The target is a polymerase nucleotidyl transferase domain-containing protein from Chloroflexota.

Target sequence: MATSNPSRVKIKIPKKELIALCRRYQVQKLALFGSVLGNNFSADSDVDVLVSFLPNARIGLLTFSRLQRELAELFHRPVDLVPMDGLKPLIRDSVLADIEEIYAA

Starting nanobody, numbered sequentially rather than by an antibody scheme: QVQLVESGGGSAQPGGSLRLSCAVSGSIFNVLSAGWFRQAPGKQRELVARIYAYSGTINYADSVKGRFTISRDNGWNTVYLQSNSLKPEDSAVYYCNVRDLNGVSVRVRNYWGQGTQVTVSS

All structures and binding outcomes here are computed predictions, not measurements.

## Candidate 1: position 32

The nanobody's Leu32, in CDR1, only grazes the target's Asp48, Asp80 and Val82. What does mutating Leu32 to Phe do?

Predicted binding is much weaker than for the starting design, which remains the working design. No reliable binding mode emerges. A rigid aromatic ring may be too bulky here, so light contact need not mean spare room.

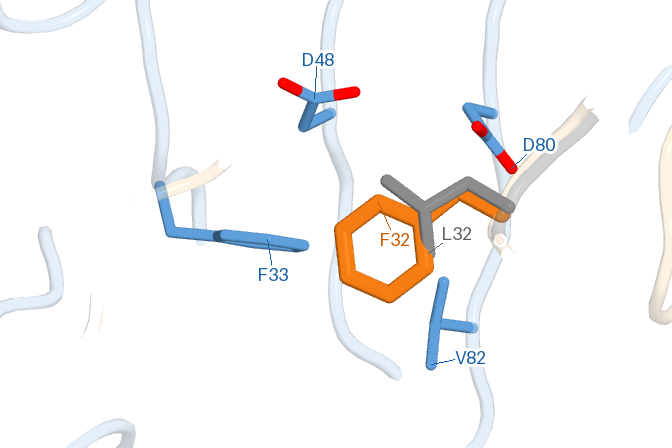
Leu32 to Phe near the target's Asp48, Asp80 and Val82, with the old side chain gray, the new one orange and target residues blue. These views use one predicted model apiece and draw its polar contacts as dashes; only those that persist from model to model count as bonds in the text.

## Candidate 2: position 57

Thr57, in CDR2, brushes the target's Ser65 and Gln68. How does Thr57 to Val compare?

It ranks higher and becomes the working design. Val57 packs against the target's helix at Ser65, Gln68 and Arg69. Elsewhere, the nanobody's Tyr52 gains a hydrogen bond to the target's Asp46, while its Arg50 loses a salt bridge to that residue. Valine resembles threonine with a methyl replacing the hydroxyl, which probably suits the carbon-rich stems of the helix's side chains.

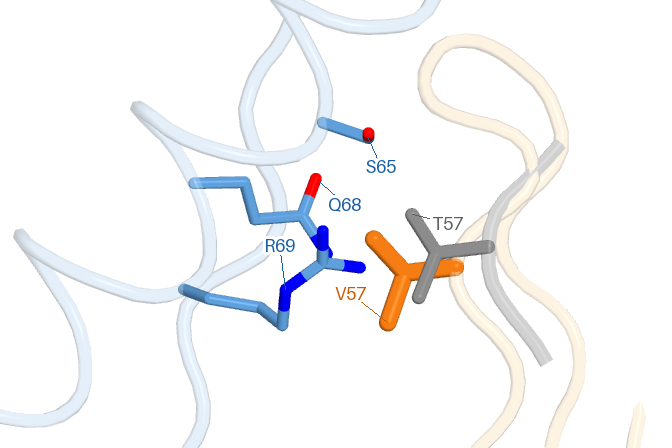
Thr57 to Val beside the target's Ser65, Gln68 and Arg69.

## Candidate 3: position 101

Leu101, in CDR3, rests against the target's Phe33, Ile91 and Val95. What follows from Leu101 to Lys?

The mutation is predicted to diminish binding sharply and is dropped. The complex cannot be modelled with confidence. Lysine has a long carbon chain, but its charged tip would likely give up water without finding a partner on this hydrophobic patch.

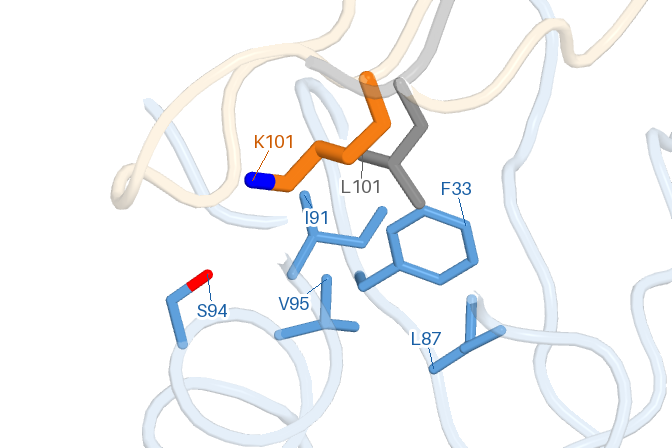
Leu101 to Lys among the target's Phe33, Ile91 and Val95.

## Candidate 4: positions 50 and 54

In CDR2, Arg50 now has only marginal contact with the target's Asp46. Tyr54 lies against the target's Val82, Pro83 and Gly86 and hydrogen-bonds to the Gly86 backbone. What happens with Arg50 to Asn and Tyr54 to Thr together?

This candidate ranks far lower, has no dependable pose and is discarded. Threonine covers much less surface than a ring, and asparagine removes a positive charge near an aspartate. Either could be responsible.

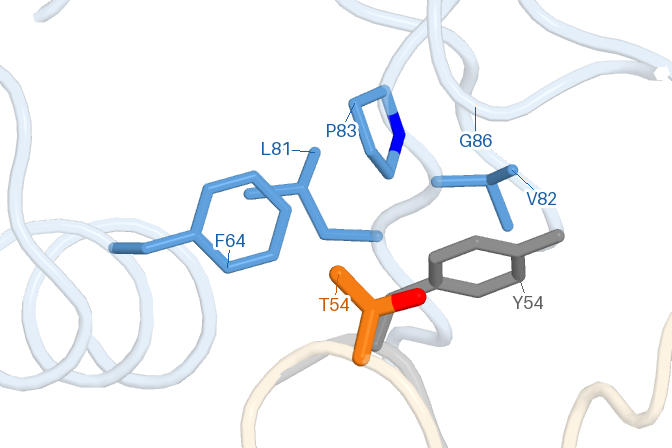
Tyr54 to Thr near the target's Val82, Pro83 and Gly86.

## Candidate 5: position 32

Leu32 still sits lightly against the target's Asp48, Asp80 and Val82. How does Leu32 to Asn fare?

It is expected to be a much weaker binder, with no credible placement on the target, so Leu32 stays. A larger aromatic and a polar residue of similar size both do badly. Leucine's shape and nonpolar character may support the surrounding loops, though its sparse target contacts do not settle this.

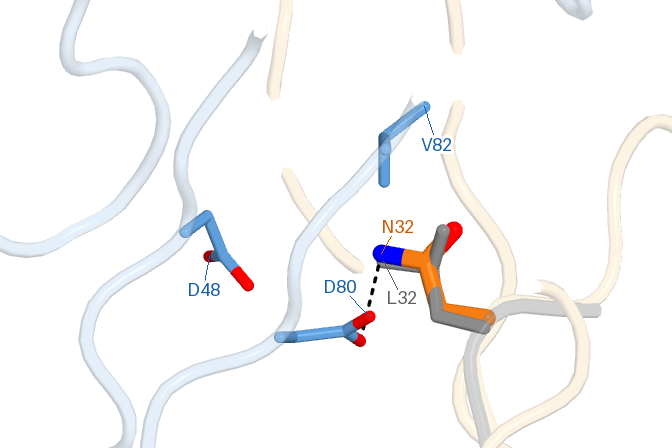
Leu32 to Asn near the target's Asp48, Asp80 and Val82.

## Candidate 6: position 52

Tyr52, in CDR2, hydrogen-bonds to the target's Asp46 and packs against Asp80. What is the effect of Tyr52 to Glu?

Predicted binding is far weaker, and the tyrosine is kept. No trustworthy pose is found. Glutamate removes both the ring and the hydrogen-bond donor, and its negative charge would probably be repelled by the aspartates.

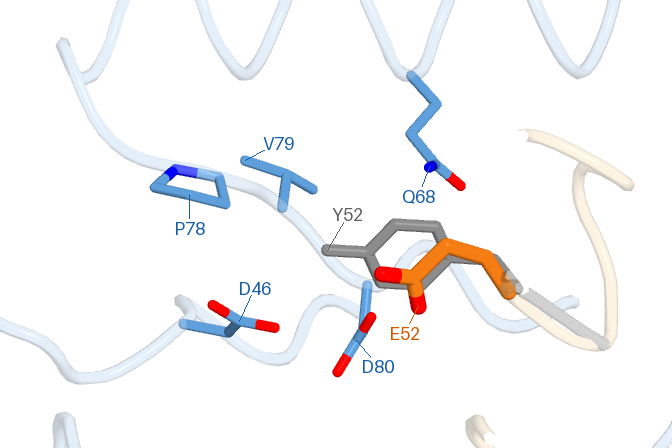
Tyr52 to Glu near the target's Asp46 and Asp80.

## Candidate 7: position 55

Ser55, in CDR2, nestles against the target's Phe64 and Gln68 and hydrogen-bonds to the latter. Where does Ser55 to Leu rank?

It ranks far below the working design and is set aside, with its binding mode unresolved. Although the target's Phe64 offers a hydrophobic neighbor, leucine probably needs more room than this spot against the helix allows. It also cannot make serine's side-chain hydrogen bond.

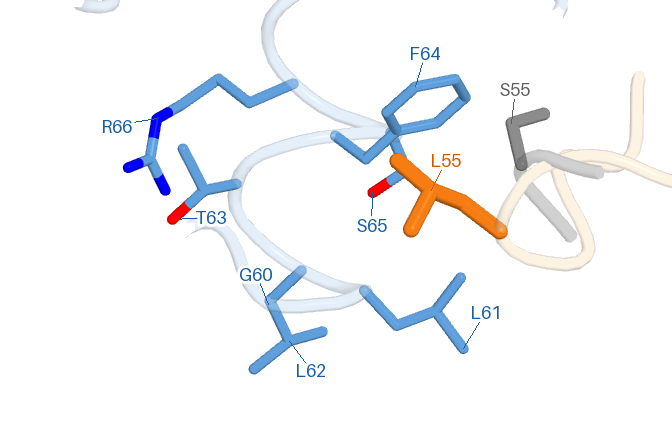
Ser55 to Leu, laid onto the earlier design's pose, near the target's Leu61, Phe64 and Ser65.

## Candidate 8: position 101

Leu101 covers the patch formed by the target's Phe33, Ile91 and Val95. What does Leu101 to Glu bring?

Predicted binding is again much weaker, no convincing complex forms in the model, and Leu101 remains. Since charges of both signs fare badly, the likely problem is replacing hydrophobic packing with a group that prefers water.

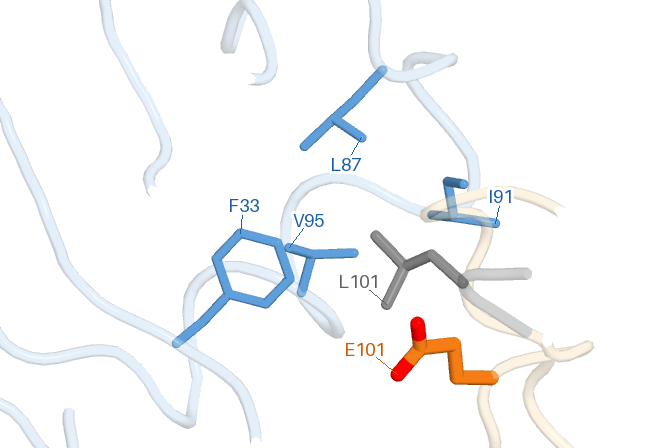
Leu101 to Glu among the target's Phe33, Ile91 and Val95.

## Candidate 9: positions 54 and 101

Tyr54 packs on the target's Val82, Pro83 and Gly86, with a hydrogen bond to the Gly86 backbone, while Leu101 meets the target's Phe33, Ile91 and Val95. What comes of pairing Tyr54 to Phe with Leu101 to Ser?

The pair is predicted to diminish binding greatly, and neither mutation is kept. The pose is too uncertain to read. Serine is the likelier cause, given the earlier results at position 101, but this candidate cannot separate the two changes.

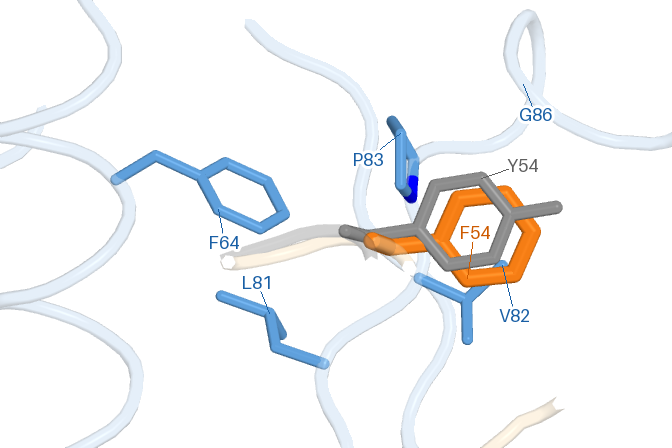
Tyr54 to Phe near the target's Val82, Pro83 and Gly86.

## Candidate 10: positions 29 and 57

Phe29, in CDR1, packs against the target's Lys88, Leu90 and Ile91, and its backbone hydrogen-bonds to Lys88. Val57 lies along the target's Ser65, Gln68 and Arg69. How does Phe29 to Asn combined with Val57 to Thr compare?

It is expected to be a weaker binder, so the working design stands. Asn29 keeps the backbone bond but loses the packing. Thr57 trades its packing for a hydrogen bond to the target's Gln68, and the nanobody's Arg50 regains its salt bridge to the target's Asp46. These polar gains apparently do not repay the lost packing, though each mutation's share is unknown.

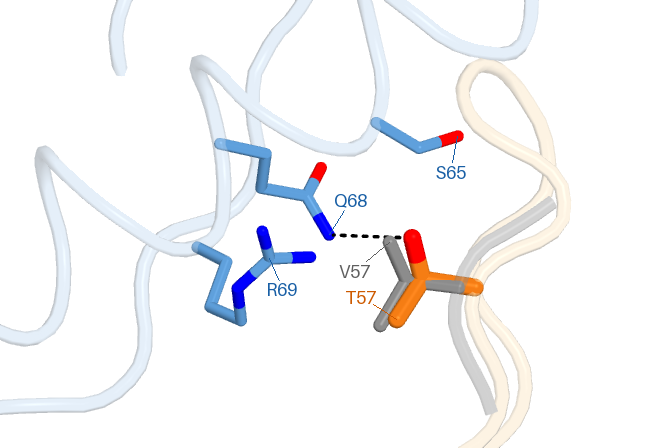
Val57 to Thr beside the target's Ser65, Gln68 and Arg69.

## Candidate 11: position 101

Leu101 spans the target's Phe33, Ile91 and Val95. What changes with Leu101 to Val?

Predicted binding is weaker, though the drop is smaller than with lysine or glutamate, and leucine is retained. Val101 packs only against the target's Ile91. The salt bridge from the nanobody's Arg50 to the target's Asp46 returns without making up the difference. Valine seems to have suitable chemistry but too little reach.

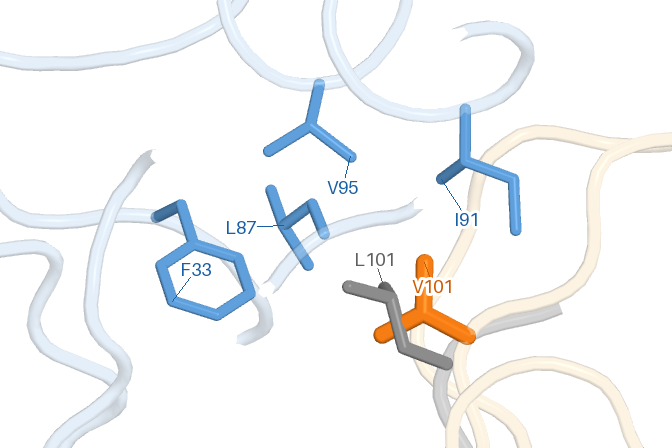
Leu101 to Val among the target's Phe33, Ile91 and Val95.

## Candidate 12: position 30

Asn30, in CDR1, leans on the target's Lys88 and Ile91. What does Asn30 to Glu do?

Predicted binding is essentially unchanged, and the mutation is not adopted. Glu30 packs against the target's Lys88 and forms a salt bridge with it, but no longer packs on Ile91. The new attraction may be offset by that loss and by the cost of drawing charges out of water.

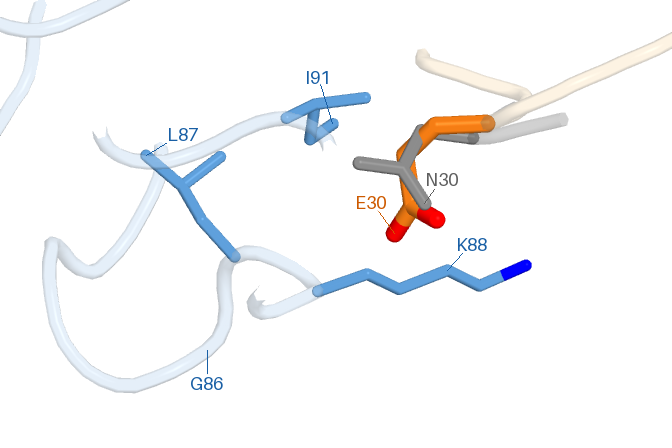
Asn30 to Glu near the target's Lys88 and Ile91.

## Candidate 13: position 106

Val106, in CDR3, sits against the target's Ser94 and Val95. How does Val106 to Gly fare?

It is predicted to boost binding and joins Val57 in the working design. Gly106 has only faint contact with those residues, and the nanobody's Leu101 stops packing on the target's Phe33, so the contacts do not explain the gain. Glycine may let the loop adopt a less strained shape.

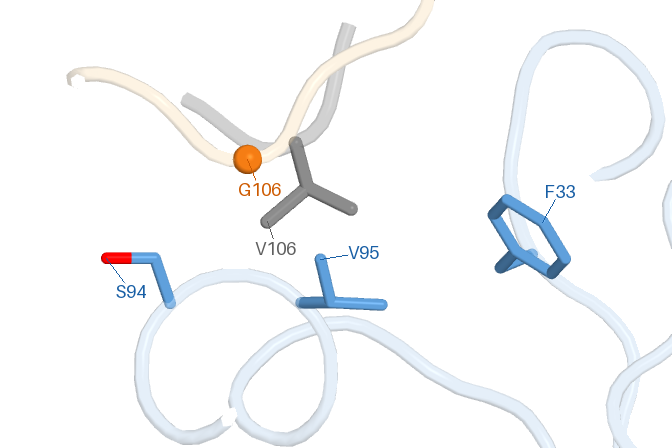
Val106 to Gly near the target's Phe33, Ser94 and Val95.

## Candidate 14: position 57

Val57 still packs along the target's Ser65, Gln68 and Arg69. What happens with Val57 to Thr on its own?

The candidate ranks lower, and valine stays. Thr57 merely skims the target's Ser65 and Gln68, although the nanobody's Leu101 recovers its packing on the target's Phe33. Valine outranks threonine both with and without Gly106, which strengthens the case for nonpolar packing against this helix.

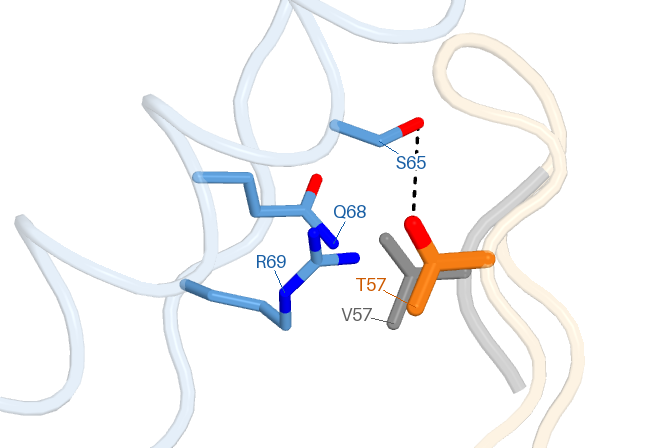
Val57 to Thr alongside the target's Ser65, Gln68 and Arg69.

## Candidate 15: position 55

Ser55 now packs against the target's Phe64 and Ser65 and hydrogen-bonds to Gln68. What is the effect of Ser55 to Thr?

Predicted binding is far weaker, so serine is kept. Thr55 packs on the target's Phe64 and Gln68, retains the Gln68 hydrogen bond and adds one from its own backbone to Ser65. However, the nanobody's Asn30 and Val57 lose their packing on the target's Lys88 and Arg69, respectively. The extra methyl may nudge the whole nanobody out of place. Together with the leucine result, this suggests a strict size limit.

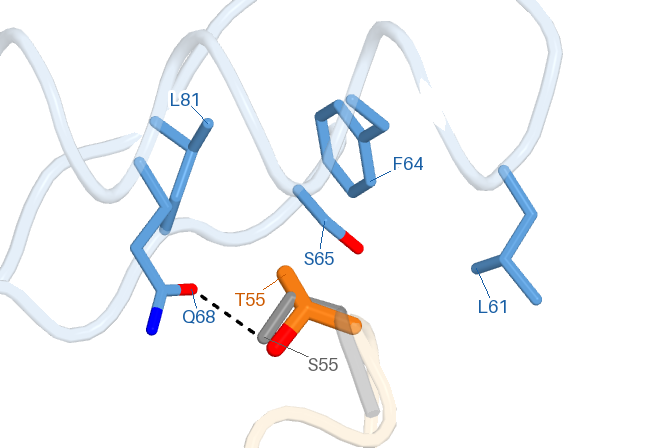
Ser55 to Thr near the target's Phe64, Ser65 and Gln68.

## Candidate 16: position 52

Tyr52 lies against the target's Asp46 and Asp80 and hydrogen-bonds to Asp46. How does Tyr52 to Gln compare?

It is expected to be a far weaker binder, yields no reliable pose and is dropped. Glutamine is neutral and can donate hydrogen bonds, so repulsion is probably not the whole story for glutamate. Both lack the rigid ring that likely provides packing and positions tyrosine's hydroxyl.

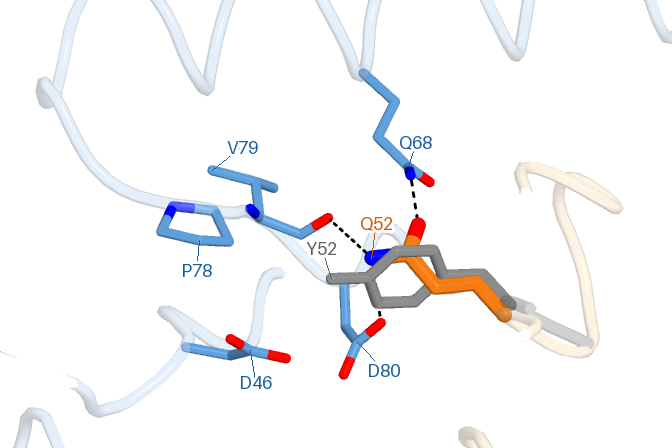
Tyr52 to Gln near the target's Asp46 and Asp80.

## Candidate 17: positions 30 and 54

Asn30 contacts the target's Lys88 and Ile91. Tyr54 covers the target's Val82, Pro83 and Gly86 and hydrogen-bonds to the Gly86 backbone. What follows from Asn30 to Gln together with Tyr54 to Phe?

Predicted binding is stronger, and both mutations enter the working design. Gln30 packs on the target's Lys88 and hydrogen-bonds to the backbone of Gly86 and Lys88. Phe54 keeps the ring's packing without the hydrogen bond, and the nanobody's Leu101 regains the target's Phe33.

The longer glutamine may take over the hydroxyl's role at the target's Gly86, but neither mutation can be credited alone. Since Phe54 is tolerated here, Ser101 looks more clearly like the problem in candidate 9.

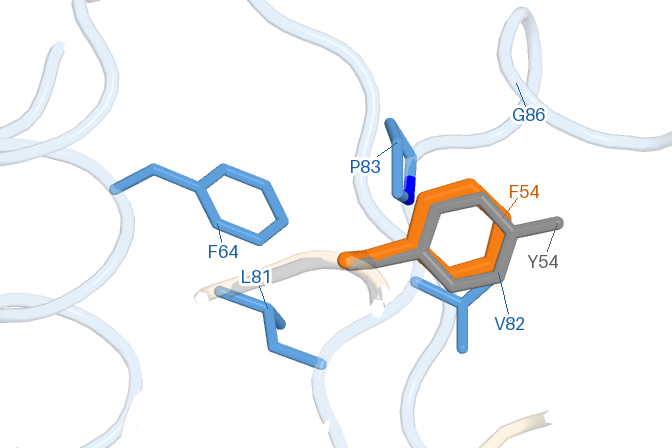
Tyr54 to Phe beside the target's Val82, Pro83 and Gly86.

## Candidate 18: positions 103 and 105

In CDR3, Gly103 has slight contact with the target's Ile91, as does Ser105 with the target's Ser94. What do Gly103 to Ser and Ser105 to Phe do together?

The candidate ranks about level with the working design, and neither mutation is carried forward. Ser103 grazes the target's Leu90 and Ile91, and Phe105 hardly meets Ser94. Both positions probably lie at the rim, where added atoms find little to pack against.

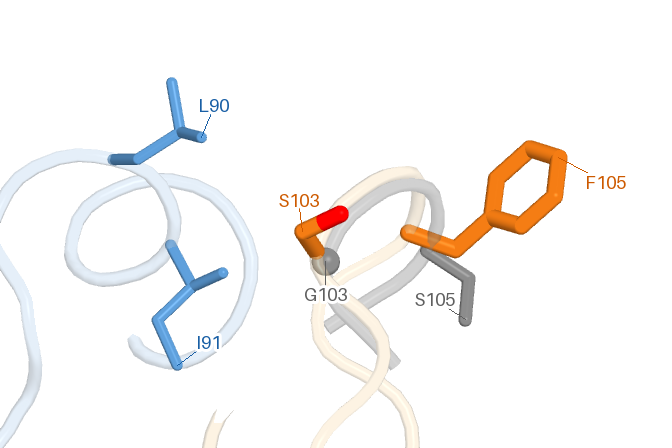
Gly103 to Ser and Ser105 to Phe, with the target's Leu90 and Ile91.

## The overall best design

Candidate 17 is the best design, carrying Asn30 to Gln, Tyr54 to Phe, Thr57 to Val and Val106 to Gly. It is expected to be a much stronger binder than the starting nanobody, and its interface is modelled with confidence.

Final sequence: QVQLVESGGGSAQPGGSLRLSCAVSGSIFQVLSAGWFRQAPGKQRELVARIYAFSGVINYADSVKGRFTISRDNGWNTVYLQSNSLKPEDSAVYYCNVRDLNGVSGRVRNYWGQGTQVTVSS

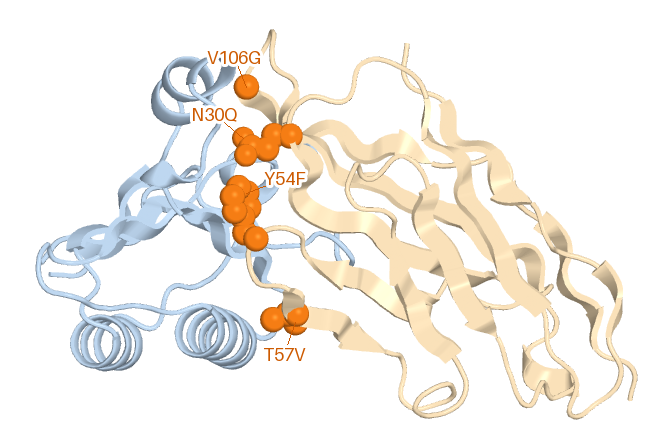
The whole final complex, with the target pale blue, the nanobody pale orange and side chains that differ from the start as orange spheres.

## What this target wants

The predictions favor nonpolar side chains of well-matched size: leucine at nanobody position 101 for the target's Phe33, Ile91 and Val95, valine at 57 along its Ser65 to Arg69 helical stretch, and an aromatic ring at 54 over its Val82, Pro83 and Gly86. The nanobody's Val108, never varied, also packs on the target's Phe33.

The target's acidic patch is met by the nanobody's Tyr52 and Arg99. The arginine, also never varied, forms salt bridges with the target's Asp46, Asp48 and Asp80. Near the target's Gly86 and Lys88, the predictions favor Gln30, at least when paired with Phe54, and Phe29 contributes a backbone hydrogen bond. They also favor a small serine at 55, leucine at 32 and glycine at 106, the last two for reasons the contacts leave open.

The predictions argue against charge or a shorter side chain at 101, extra bulk at 55, losing the ring at 52, and phenylalanine or asparagine at 32. No candidate that gains a salt bridge ranks higher, which suggests that fit matters more here than added charge pairs.